Q: What is the target?

A: A nucleotide-binding protein from Nitrososphaerota, possibly just one domain of it.

Q: And the site?

A: An exposed strand edge and the neighbouring sheet and loops, bound in the model by an 82-residue minibinder. All structures and binding outcomes here are computed, not measured.

Q: The target sequence is: MATREDFSRAAESGKVLAARCPKCSALHLAMTRFCPACGSRGLVAEEVEGRGTVATYTIITVAPEGFEGHTPYAWVVMAIDGTPLRVSGFMAGVASPADLPVGTRVRVAGHDERGVLIERS

The starting binder is: GYHYPFKPTKLSTGKANFVDEDGNEYPDAELIMLELEDEDGEIYEAAELTAKDGETWVMPMSYELGRPYKKKSDDYADYFFN

How do they meet?

A: The binder's first strand pairs with the target's Tyr57 to Val62. Binder Met59 and Met61 rest against target Trp75, and the loop after them reaches target Ser88.

Q: Characterise the effect of E64P on binding.

A: Unfavourable: predicted binding suffers. Binder Glu64 packs against target Leu29. Proline keeps that, adds Met31 and makes a backbone hydrogen bond to Ser88, but binder Tyr63 loses its own backbone pairing with Ser88. The exchange apparently does not pay, and the starting binder remains the working design.

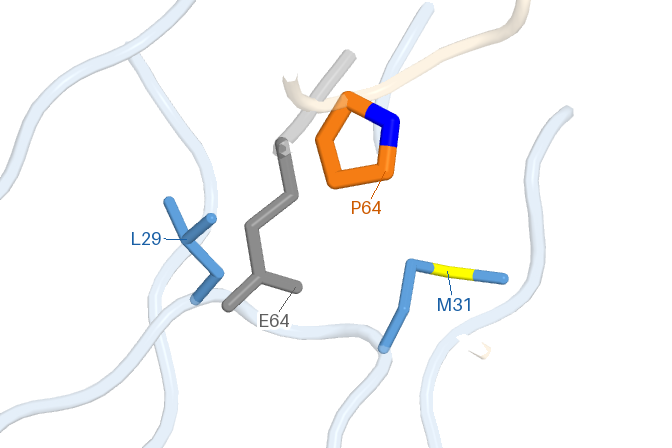
E64P near target Leu29 and Met31, with the old binder laid onto the new pose, the old side chain gray, the new orange and target residues blue. These views use one predicted model apiece and draw its polar contacts as dashes; the description keeps to bonds found in a majority of the models.

Q: Say we make L49G and E64D. Gain, loss or no real change?

A: A predicted loss, so both are dropped. Glycine gives up a marginal contact with target Thr58, while aspartate touches Leu29 and Met31. Despite a new salt bridge elsewhere, the binder's loop loses contacts with target Trp75, Ser88 and Phe90. Neither change can be blamed alone.

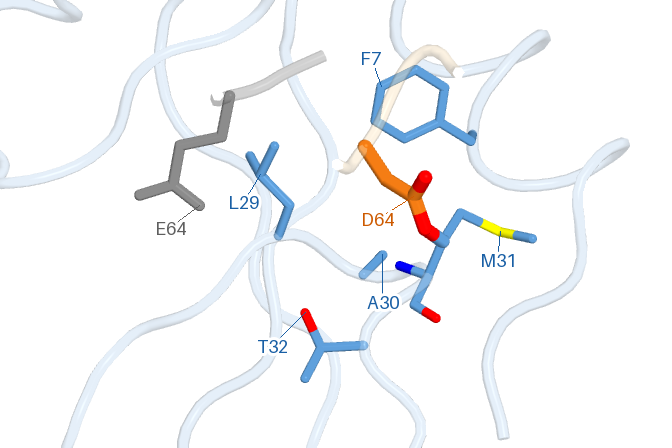
E64D near target Leu29 and Met31, with the old binder laid onto the new pose.

Q: Is the binder improved by L31V?

A: It appears not; modelled binding worsens. Binder Leu31 packs against target Ile60, whereas valine makes no steady contact, probably because it is too short. Leucine stays.

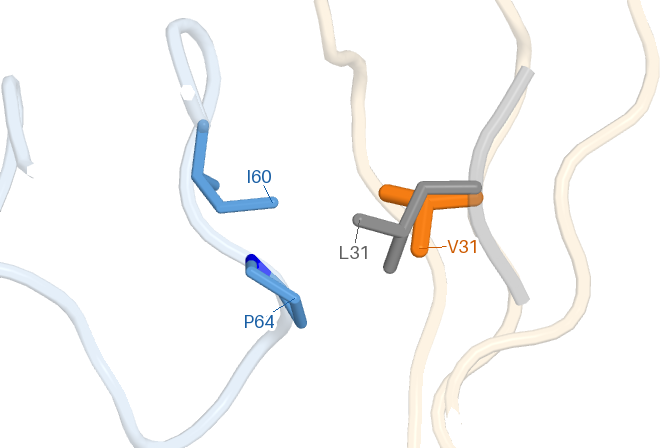
L31V beside target Ile60 and Pro64.

Q: Choose a label for V19L with L65A: beneficial, detrimental or neutral.

A: Beneficial, by prediction, and both enter the working design. Like valine, binder Leu19 pairs with target Tyr57 through the backbone and packs against it. Neither residue at binder position 65 makes steady contact, and a salt bridge to target Arg86 disappears, so the contacts do not explain the gain.

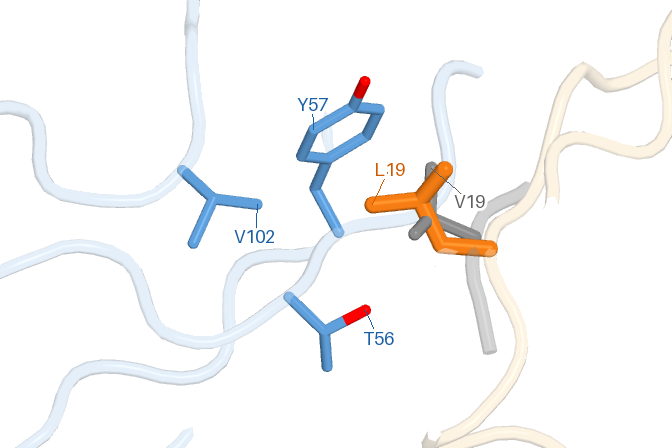
V19L with target Thr56, Tyr57 and Val102.

Q: Tell me what K15R does to affinity.

A: It raises predicted affinity and is kept. Arginine preserves lysine's positive charge, its backbone bonds to target Thr61 and Val62, and its packing on Val62. The contacts reveal no cause.

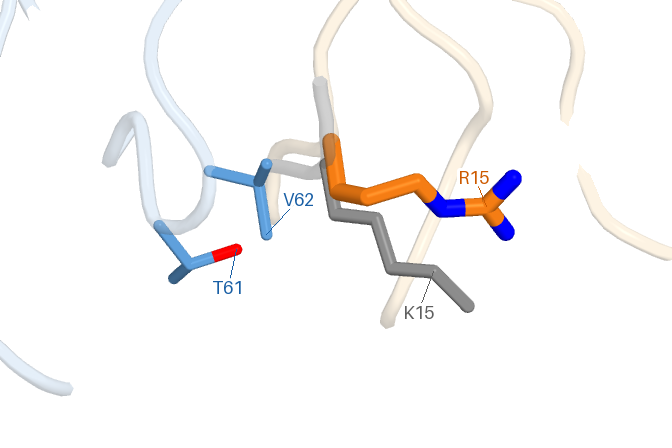
K15R beside target Thr61 and Val62.

Q: What is the effect of N17K with S62A?

A: Strongly unfavourable in the prediction, so neither is kept. Binder Asn17 pairs with the backbone of target Ile59, and binder Ser62 grazes Trp75 and Ser88. After the changes, the binder cannot be placed reliably, leaving no contacts to interpret.

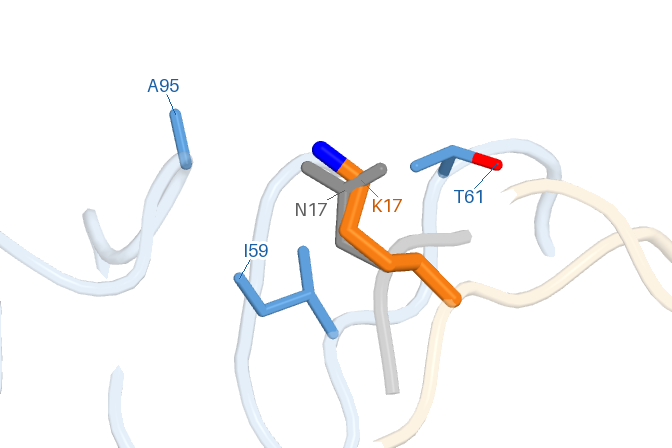
N17K with target Ile59, Thr61 and Ala95.

Q: Suppose the next step combines N17L, M59L, M61W and E64P. Gain or loss?

A: A predicted gain, with a shifted pose, and all four carry forward. Binder Leu17 keeps the backbone pairing and adds nonpolar packing on target Ile59 and Pro97. Leu59 retains methionine's contacts with target Thr58 and Trp75. Trp61 still packs on target Trp75 and Phe90 and adds a backbone hydrogen bond to Trp75. Binder position 64 moves from target Leu29 to Phe7 and Met31.

Better hydrophobic coverage may help, but no single change earns the credit. Proline was unfavourable alone, so it is either suited to this setting or offset by the others.

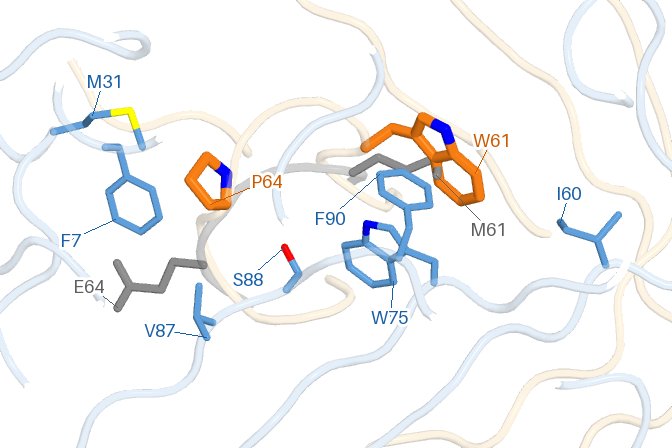
M61W and E64P among target Phe7, Met31, Trp75 and Phe90.

Q: Do M33L and S62I improve the binder?

A: It appears not; predicted binding worsens greatly, and both are discarded. Leucine keeps methionine's packing on target Pro64 and Phe67, while isoleucine loses serine's faint contacts with Arg4 and Arg114. The binder's first strand also loses contacts with target Thr61 and Pro64. Either change could be responsible.

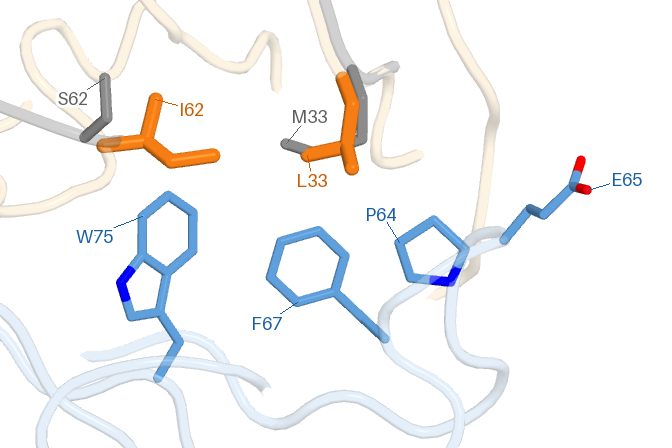
M33L and S62I with target Pro64, Phe67 and Trp75, the old binder laid onto the new pose.

Q: Which label fits P68V?

A: Neutral, as modelled. Binder Pro68 only brushes target Thr56, Trp75 and Val77. Valine packs against Trp75, but the added contact brings no clear benefit, so proline stays.

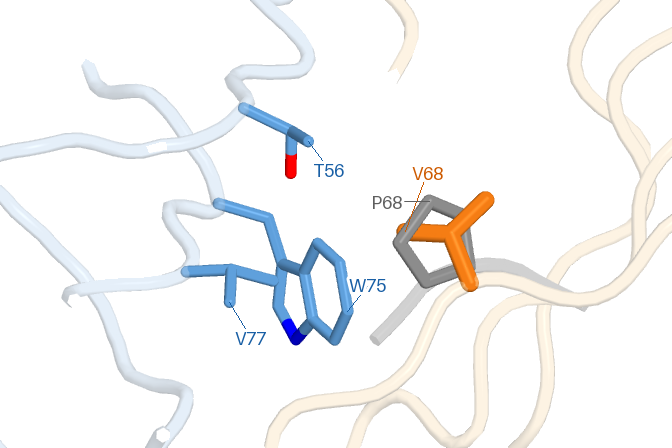
P68V near target Thr56, Trp75 and Val77.

Q: What does R15E do to affinity?

A: It lowers the expected affinity, so arginine stays. Glutamate keeps the same contacts with target Thr61 and Val62. Since lysine also trails arginine, charge alone is unlikely to explain this position's preference.

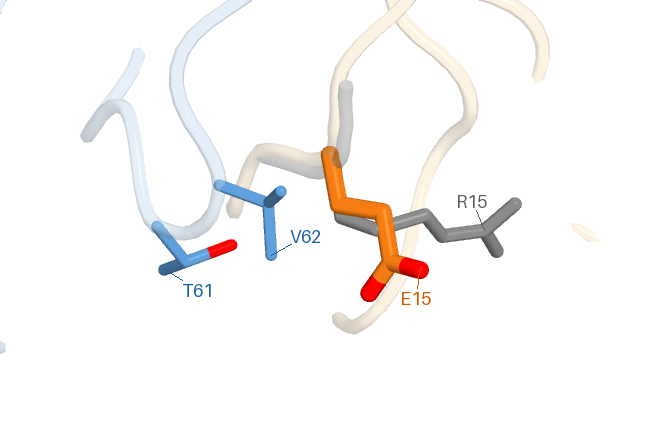
R15E beside target Thr61 and Val62.

Q: Characterise L59M together with P64F.

A: Neutral: predicted binding is about the same, and neither is adopted. Methionine touches target Thr58 and Trp75 as leucine does. Phenylalanine keeps Met31, loses Phe7 and gains a backbone hydrogen bond to Ser88. The pose shifts, with gains and losses elsewhere that may cancel.

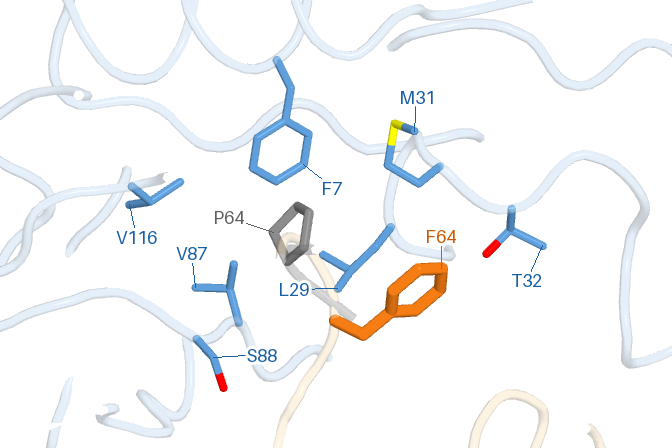
P64F among target Phe7, Met31 and Ser88.

Q: Say we introduce E45Y. Gain, loss or no real change?

A: A computed gain, and it joins the working design. Binder Glu45 hardly reaches target Phe67, whereas tyrosine packs against it. An aromatic ring plausibly suits that nonpolar surface better than a carboxylate. Binder Pro60 also gains a backbone hydrogen bond to target Trp75, and binder Trp61 reaches Tyr73.

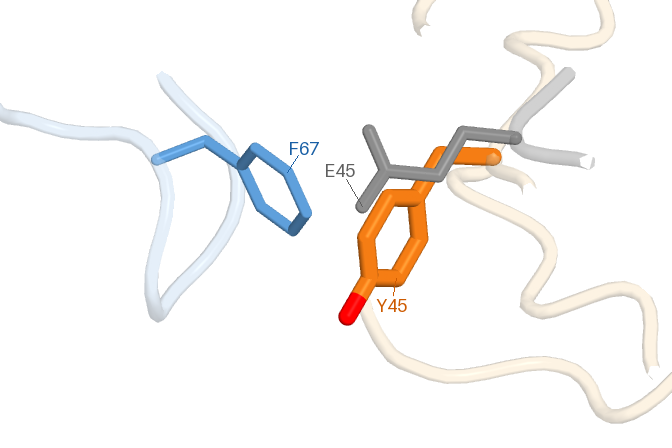
E45Y beside target Phe67.

Q: Is the binder improved by L59M with S62I?

A: It appears not; modelled binding is far worse, and both are dropped. Methionine still meets target Thr58 and Trp75, while isoleucine merely skims Glu113 to Gly115. Binder Trp61 loses its packing on target Trp75, and binder Leu11 loses Phe67, which may account for the decline.

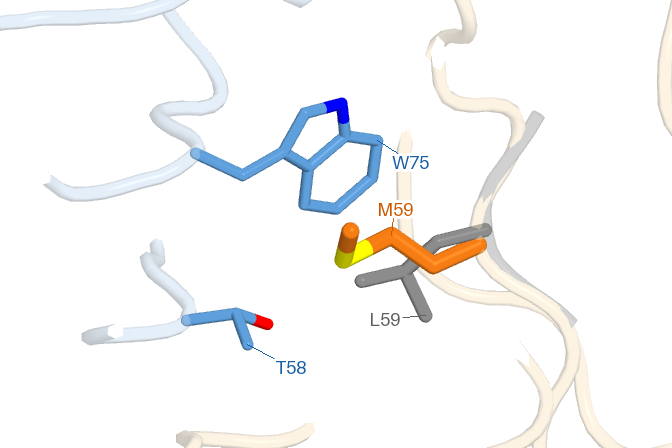
L59M with target Thr58 and Trp75.

Q: Choose a label for L59M alone.

A: Strongly detrimental, by prediction, so leucine stays. The direct partners remain target Thr58 and Trp75, but binder Leu11 loses Phe67, and binder Glu21 loses Thr56 and its Arg86 salt bridge. Branched leucine may seat this design better than flexible methionine. That seems to depend on context, since methionine showed no net cost alongside P64F, before E45Y.

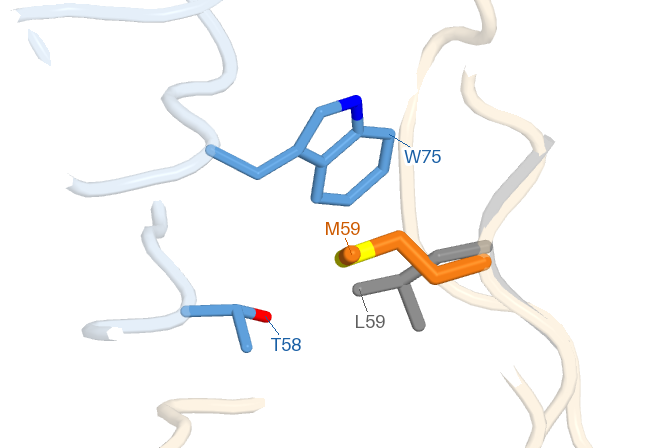
L59M beside target Thr58 and Trp75.

Q: Tell me what L31E does to affinity.

A: It sharply lowers predicted affinity and is discarded. Binder Leu31 now packs against target Pro64. Glutamate lies against Ile60 instead, the pose shifts, and contacts with target Thr56, Thr61 and Phe67 are lost. Taken with valine's result, this suggests a need for both reach and nonpolar character.

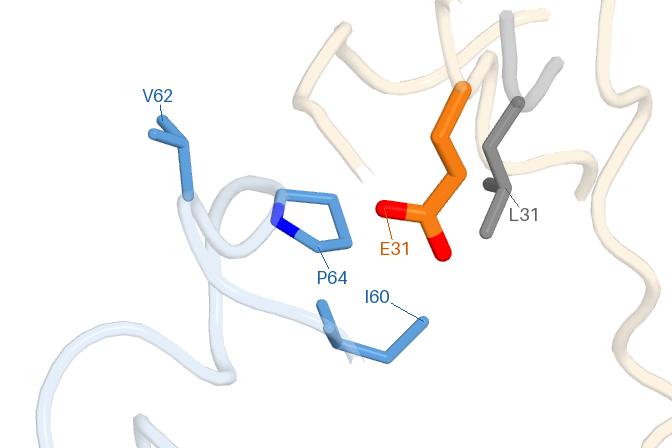
L31E among target Ile60, Val62 and Pro64.

Q: What is the effect of S12E with P60Q?

A: Very unfavourable: predicted binding suffers heavily, and neither is kept. Binder Ser12 hydrogen-bonds to the backbone of target Glu65. Glutamate keeps the packing on target Pro64 and Glu65 but loses that bond and brings like charges together. Binder Gln60 retains proline's backbone bond to target Trp75, yet binder Trp61 stops packing there. Repulsion is plausible, though the two changes are not separated.

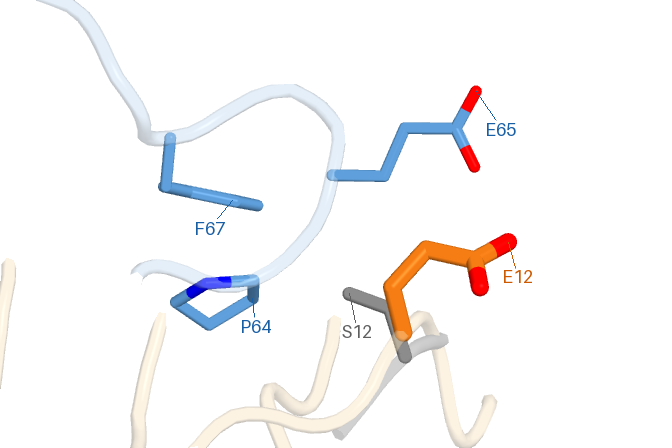
S12E near target Pro64, Glu65 and Phe67.

Q: Which design is best overall?

A: The one carrying K15R, N17L, V19L, E45Y, M59L, M61W, E64P and L65A. Its predicted binding is far better than the start's, with a confidently modelled interface.

Its sequence is: GYHYPFKPTKLSTGRALFLDEDGNEYPDAELIMLELEDEDGEIYYAAELTAKDGETWVLPWSYPAGRPYKKKSDDYADYFFN

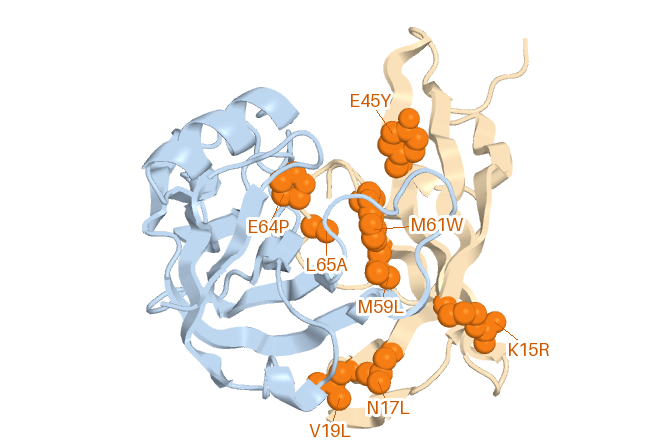
The final complex, with the target pale blue, the binder pale orange and side chains differing from the start as orange spheres.

Q: What does this target want from a binder?

A: The predictions favor a strand paired with the target's Tyr57 to Val62, with arginine at binder position 15 and leucines at 17 and 19. Around the target's Pro64 and Phe67, they favor nonpolar cover from binder Leu11, Leu31, Met33 and an aromatic Tyr45. Binder Leu59 and Trp61 cover target Trp75, while the following loop packs on Phe7 and Met31 and bonds to Ser88 through its backbone. At the margins, binder Glu21 and Glu42 form salt bridges with target Arg86 and Arg4. The preferences at binder positions 17, 19 and 61 rest on combined changes.

The predictions disfavor shortening binder Leu31 or making it acidic, glutamate at 15, and methionine at 59 in the final setting. More tentatively, they favor keeping the small, polar binder Ser12 and Ser62, whose replacements come with large losses but always alongside another change.